User: The target is a protein from Acidianus containing a tRNA intron endonuclease catalytic domain, possibly shown here as that domain alone.

Target sequence: MTETKVEELLTKIMSSKISEKDLQELQAIYSNDKNFWNKISVVIDLRLRSKKAKISSKVDNLIYLYDSSGKVIGIVIIYNENEPLKINEIFKFIEIAKSSNVDAYLAIIDKYGDITYYNLSEVSLSKG

Starting minibinder: MKLSEKIEKRKKTIDRILELLDKLEAVLWFNSDGVELEFGGEVEIVSKNSAITLEKGDDSIKITFKDEDTGEENHKRFYLEELEEYEKEVDALQ

The two are predicted to dock like this:
């Protein structure tokens, strides 16, 4: 039910039919989520790029990407520009993607709301 | 040593490197100039529109930034032994 309501509201945003009351409802659904507007911004941007994207209900600042069959094929983690990001955090994210056999992306949002995407990957080679 | 023991030892070595990188504040900054790697109070890599690749070695971690517009690559490799030596230097400055 909540997911259906979220999808209705996102559809209104994408079609430019969202009202002030609709925005208040969306914010109420995510009332305890300090990353709310970043998640909305990234999921909308991804959908405008023709990606099947959904906000994770379980993991903060995470977006799932799906293929046409409904299989998760990627994960996107979200951070703000001009904030330090420890290499350990990126490594943990890549390990999650590797263990789930999905692609990993980092979305960086600047102060103007513009979004830059970085592909994250791992190559593990032993020196012989 | 069995393959399983070799894999576990490598995993412990990588975990220790990551612990040291966290303690020694190895961080990425994303700004209008691109991606900057800061380590030891110095900025070492600047790369815009980068693909970011991590590579595990037997006793190291390598981070590579590939500029997707030009194809130029920049990288930094963190060796366990060098990180342990740096940790001792930092600890001695207390």
């Amino acid at each position: 039910m909540t997911e259906t309501k979220v999808e209705e509201l996102l559809t209104k945003i994408m079609s430019s039919k969202i009202s002030e009351k609709d925005l208040q409802e969306l914010q109420a659904i995510y009332s305890n989520d300090k990353n709310f507007w970043n998640k909305i911004s990234v999921v909308i941007d991804l959908r405008l790029r023709s990606k099947k994207a959904k906000i994770s209900s379980k993991v903060d600042n995470l977006i799932y990407l799906y293929d046409s069959s409904g299989k998760v094929i990627g994960i996107v983690i979200i951070y703000n520009e001009n904030e330090p990001l420890k290499i350990n955090e990126i490594f943990k994210f890549i390990e999650i993607a590797k263990s789930s056999n999905v692609d990993a992306y980092l979305a960086i949002i600047d102060k103007y709301g513009d979004i830059t995407y970085y592909n994250l990957s791992e190559v593990s080679l032993s020196k012989g | 040593m069995k393959l399983s023991e070799k894999i576990e030892k490598r995993k412990k070595t990588i975990d220790r490197i990551l612990e040291l990188l966290d303690k020694l504040e190895a961080v990425l900054w994303f700004n209008s100039d691109g991606v900057e790697l800061e380590f030891g109070g110095e900025v070492e890599i600047v790369s815009k529109n980068s693909a970011i690749t991590l590579e595990k070695g037997d006793d190291s971690i390598k981070i590579t930034f590939k500029d997707e517009d030009t194809g130029e690559e920049n990288h930094k490799r963190f060796y366990l032994e060098e990180l342990e030596e740096y940790e001792k230097e930092v600890d001695a400055l207390q």

Where is the site?

Advisor: It spans a target helix carrying I87, F91 and I94, the preceding loop from E81 to K86, and a strand around Y118 to S121. Binder strands run alongside both the loop and the strand. All structures and binding outcomes here are computed, with none measured in a lab. Each trial alters the template, meaning the best design so far.

User: Binder V27 rests on target P84, L85 and K86, while binder N31 grazes E81 and N82. Judge V27A+N31V: does predicted binding drop?

Advisor: Yes, sharply. No reliable bound arrangement emerges, so there are no new contacts to describe. Alanine may leave the target loop poorly supported, or valine may strain the binder's loop; the trial cannot separate them.

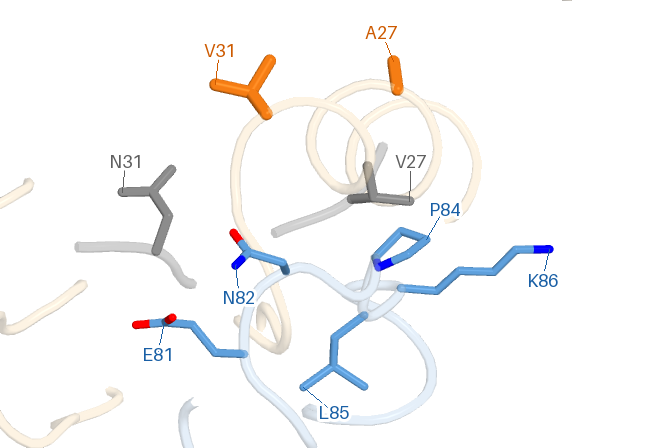
V27A+N31V overlaid on the template's pose near target E81, N82 and P84 to K86, with old side chains gray, new ones orange and target residues blue. In every panel, a dashed line is a polar contact in that particular model; the text follows the consensus of the predictions, so the two can differ.

User: Binder L37 touches target I87, and binder I61 touches F91. With L37E+I61Y, would the modelled complex be more or less stable?

Advisor: Less stable. Y61 still meets F91, but E37 hardly reaches I87. A charge beside this greasy patch is probably costly, though the bulkier tyrosine could also contribute.

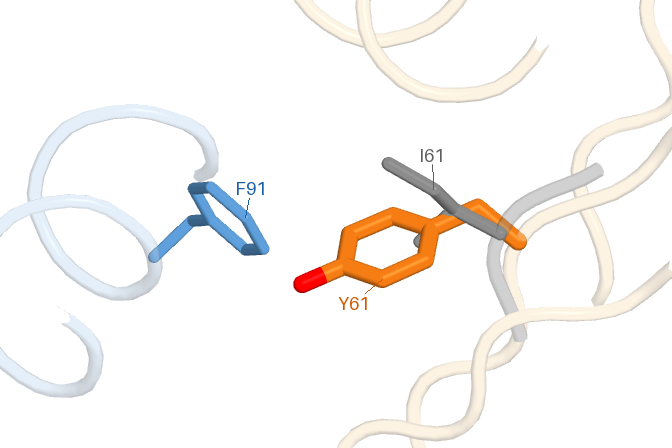
I61Y beside target F91.

User: Binder A26 touches target I87 and hydrogen-bonds to its backbone; binder S32 brushes E81. Is A26W+S32Y predicted to hold on as well?

Advisor: Yes, about as well. W26 loses the backbone bond and only skims I87, while Y32 grazes target E81 and Y112. Binder L21 and I63 now reach I87, perhaps compensating.

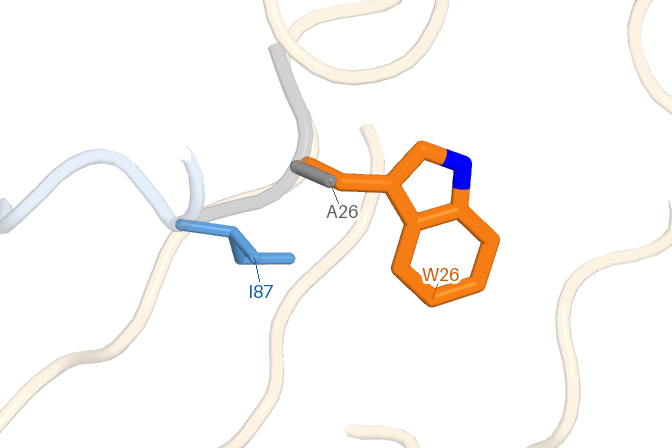
A26W beside target I87.

User: Binder W29 lies across target N82, E83 and P84. Does W29R lower predicted binding?

Advisor: No, it holds steady. Arginine keeps contact with N82 and P84 and hydrogen-bonds to the N82 backbone. Its long chain and polar tip seem an adequate substitute for the ring.

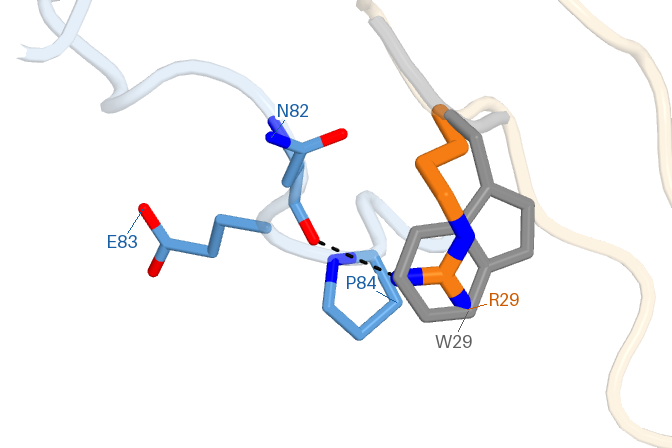
W29R with target N82, E83 and P84.

User: Binder L18 contacts target N88 and F91. Binder F30 sits against L106, I108 and Y118, with a backbone bond to N82. What does L18Y+F30L do to computed stability?

Advisor: It stays about equal. Y18 touches F91 and hydrogen-bonds to target N88 and E95. L30 keeps the backbone bond and trades Y118 for L85, so a smaller hydrophobic side chain apparently serves in this pairing.

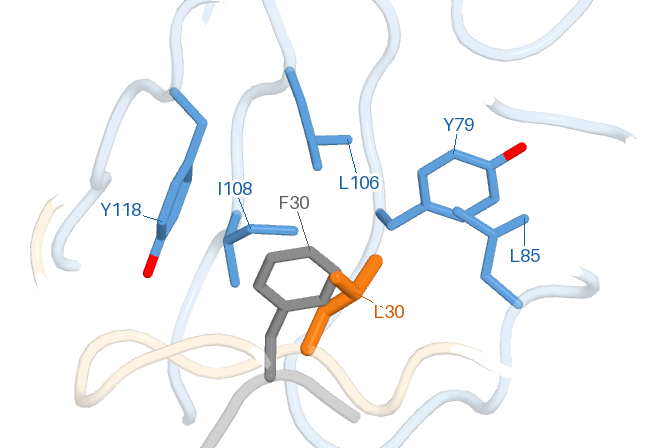
F30L among target L85, L106, I108 and Y118.

User: Binder D22 forms a salt bridge with target K86, and binder Y79 has no lasting target contact. Does D22H+Y79L hold on as well in the prediction?

Advisor: Yes, just as well. H22 leans against K86 without the salt bridge, and L79 stays out of contact. That charge pair looks dispensable.

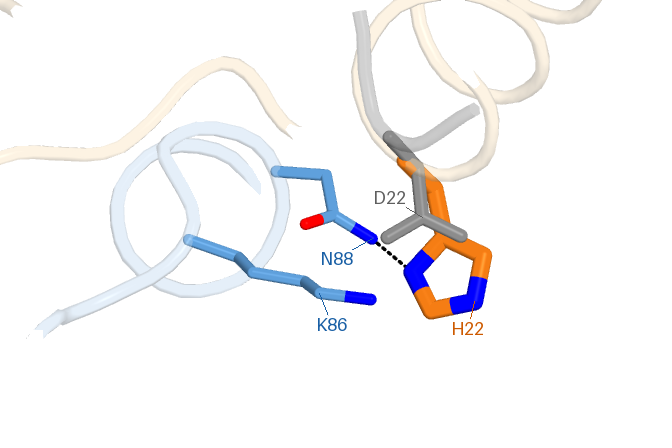
D22H near target K86 and N88.

User: Binder L54 touches target F91 and I94, with backbone bonds to S121 and V123. Binder I61 also meets F91. Judge L54F+I61L: does predicted binding fall?

Advisor: No, it climbs, and this becomes the template. F54 keeps those contacts and adds target I87 and I90, while L61 stays on F91. Binder D22 swaps its salt bridge for a hydrogen bond to N88. A snugger hydrophobic fit is plausible, but neither change can be credited alone.

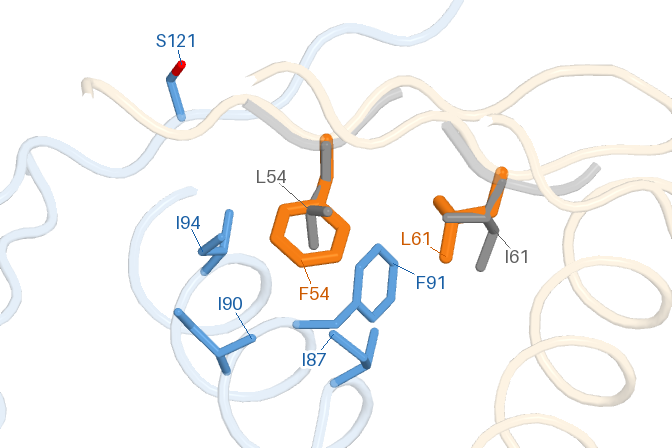
L54F+I61L with target I87, I90, F91, I94 and S121.

User: Binder L18 touches target N88 and F91, and binder E55 lies against V123 and L125. Would L18Y+E55Y make the modelled complex more or less stable?

Advisor: Less stable. Y18 retains only F91, and Y55 only V123. L18Y was tolerated earlier, when it made hydrogen bonds that are absent here, so the cause could be E55Y or the different surroundings of Y18.

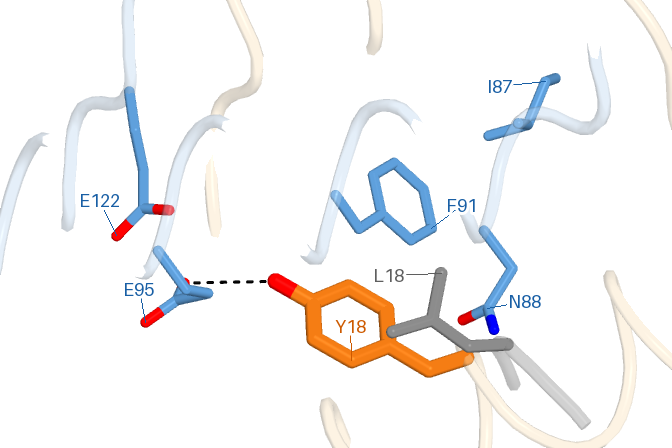
L18Y near target N88, F91 and E95.

User: Binder K6 grazes target S126 and G128. Binder I52 touches L120 and makes backbone bonds to N119 and S121. Is K6H+I52P expected to hold on as well?

Advisor: No, it holds on less well. H6 has no steady contact. P52 touches target I90 but loses both backbone bonds, and the bond from binder F54 to S121 goes too. Proline lacks a backbone amide hydrogen, so broken strand pairing is the likely cause.

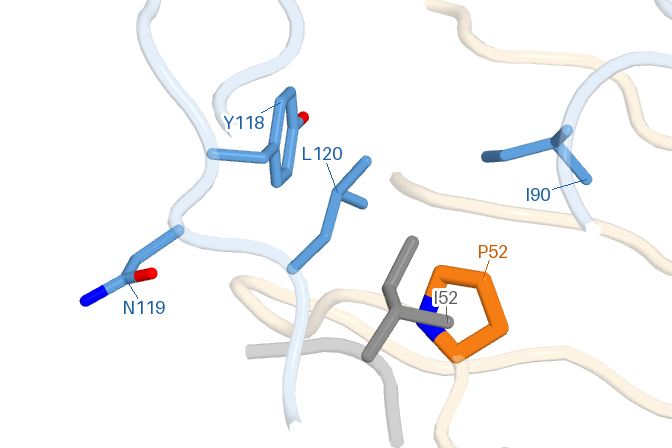
I52P with target I90 and Y118 to L120.

User: Binder I14 meets target F91, and binder N31 skims E81 and N82. Does predicted binding drop with I14V+N31K?

Advisor: No, it holds steady. Valine still reaches F91, and lysine barely meets the loop, forming no salt bridge with E81. The contacts at both positions are much as before, which probably explains it.

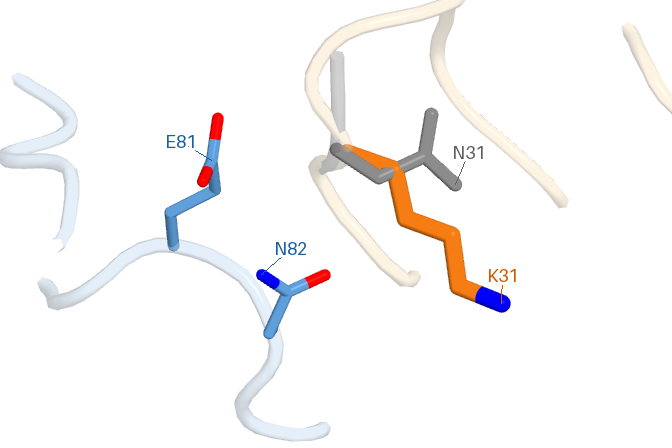
N31K near target E81 and N82.

User: Binder V27 rests on target P84, L85 and K86. With V27L, is the computed complex more or less stable?

Advisor: About equally stable. Leucine keeps P84 and K86 but lets go of L85. This position may simply need enough hydrophobic bulk, though the alanine variant included a second change.

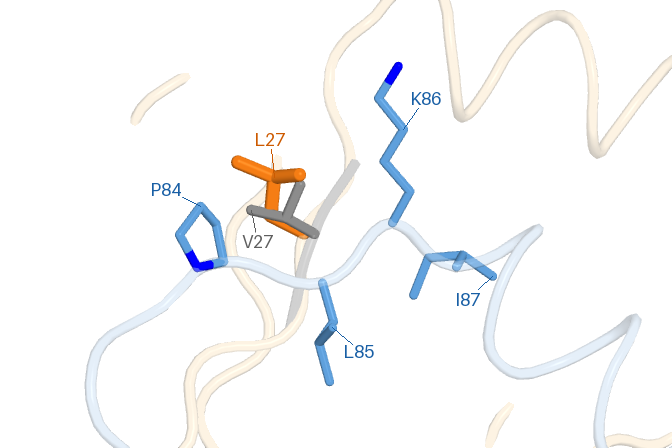
V27L against target P84 to I87.

User: Binder F54 contacts target I87, I90, F91 and I94 and bonds to the backbone of S121 and V123. Its neighbor E55 touches V123 and L125. Is F54E+E55K predicted to hold on as well?

Advisor: Yes, about as well, but the binder shifts position. E54 merely brushes target L125, K55 has no lasting contact, and binder L21 now meets F91. The contacts don't explain why so much loss is tolerated, and the result does not show that glutamate suits the original pocket. The template stays.

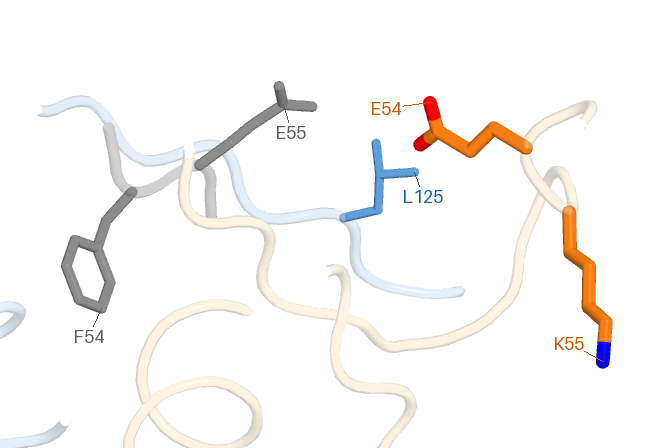
F54E+E55K near target L125, with the old binder overlaid on the variant's pose.

User: Binder N49 sits in a loop with no steady target contact. Judge N49P: does predicted binding drop?

Advisor: No, it climbs, and N49P joins the template. Proline settles against target Y118, and neighboring binder S50 gains a backbone bond to N119. Proline often stacks well on aromatic rings, and its rigidity may also ready the loop for strand pairing.

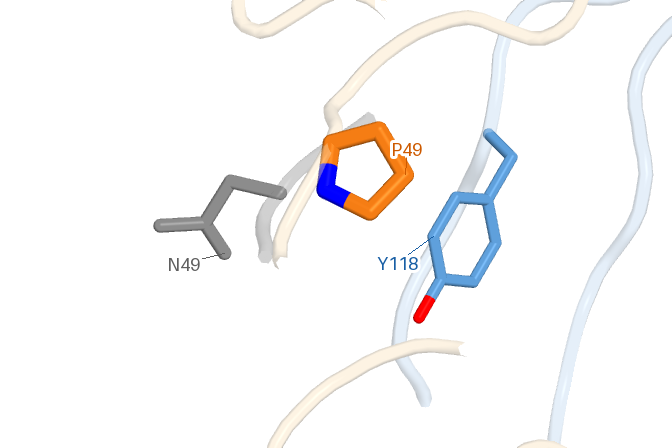
N49P beside target Y118.

User: Binder F54 touches target I87, I90, F91 and I94. Would restoring leucine with F54L make the modelled complex more or less stable?

Advisor: About equally stable, so the template keeps F54. Leucine gives up I87 and I90 but retains F91, I94 and both backbone bonds. The ring's extra reach seems unnecessary with P49 and L61 present, which cautions against crediting it for the earlier gain.

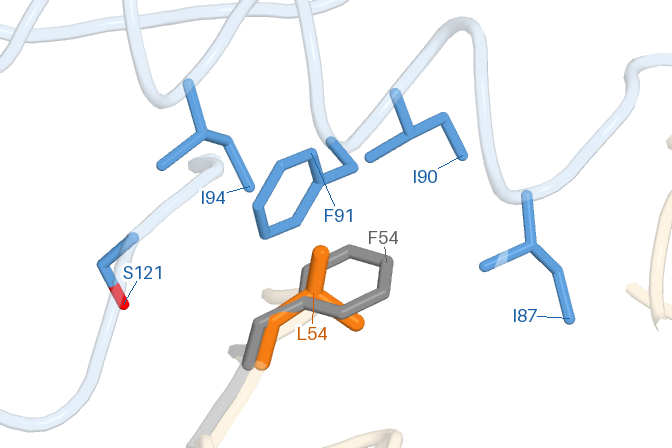
F54L with target I87, I90, F91, I94 and S121.

User: Binder K6 now makes no lasting target contact. Does K6E hold on as well in the prediction?

Advisor: Yes, just as well. Glutamate also stays clear of the target, which is probably why reversing the charge matters little.

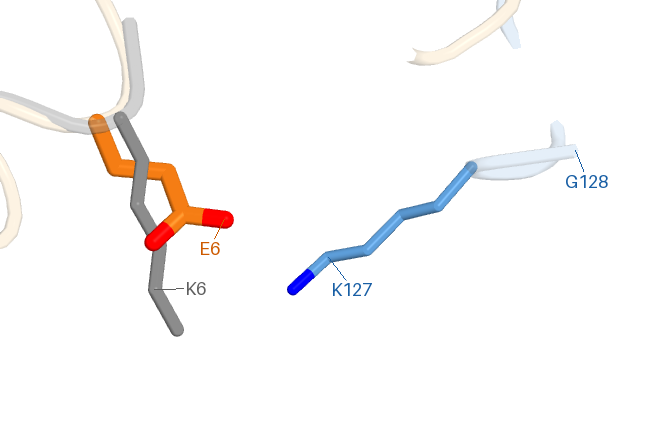
K6E near target K127 and G128.

User: Binder N31 grazes target E81 and N82, and binder E68 hydrogen-bonds to N119. Does N31E+E68L reduce predicted binding?

Advisor: No, it holds steady. E31 remains in slight contact, and L68 loses the hydrogen bond, only brushing N119. Both side chains appear peripheral.

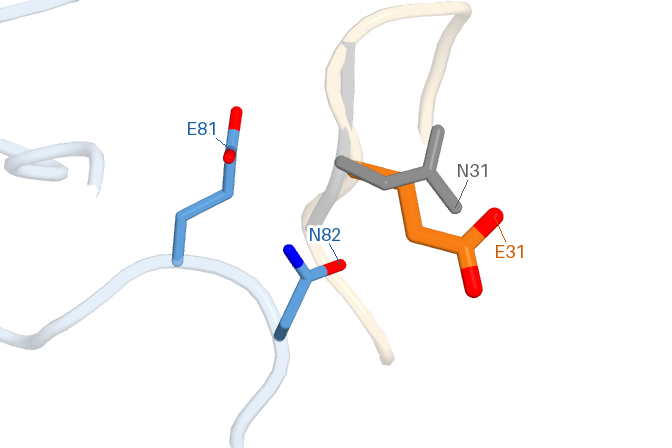
N31E near target E81 and N82.

User: Which design comes out best overall?

Advisor: The one carrying N49P+L54F+I61L, which has a confidently modelled interface and is predicted to bind better than the start.

Final sequence: MKLSEKIEKRKKTIDRILELLDKLEAVLWFNSDGVELEFGGEVEIVSKPSAITFEKGDDSLKITFKDEDTGEENHKRFYLEELEEYEKEVDALQ

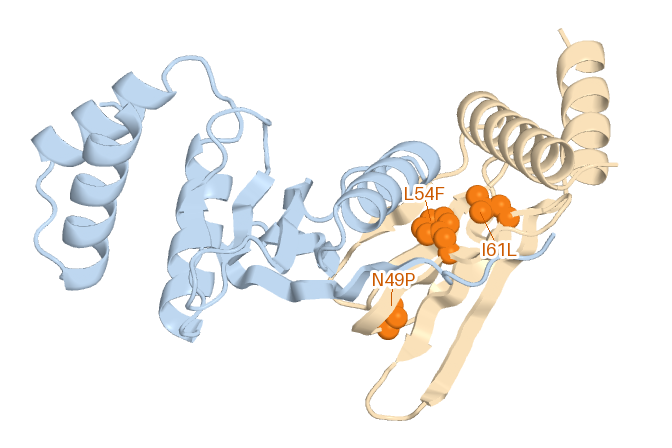
The final complex, with the target pale blue, the binder pale orange and side chains that differ from the start as orange spheres.

User: What does this target want from a binder?

Advisor: The predictions favor backbone pairing on both sides of a hydrophobic patch. Binder residues 26, 28 and 30 bond to target I87, L85 and N82, while 50, 52 and 54 pair with N119, S121 and V123. Between them, nonpolar side chains at binder 14, 18, 28, 37, 54 and 61 cover the helix around I87 and F91, and binder 30 reaches L106 and I108.

They favor proline at binder 49 against target Y118, the only change that helps when tried alone. Valine or leucine suits 27, phenylalanine or leucine suits 54, and leucine is retained at 61. Position 29 accepts tryptophan or arginine, and charge seems to matter little at 6, 22, 31 and 68.

The predictions argue against proline at 52, within the paired strand, and against V27A+N31V, L37E+I61Y and L18Y+E55Y. Each setback involves two changes, so blame on any single residue remains an inference.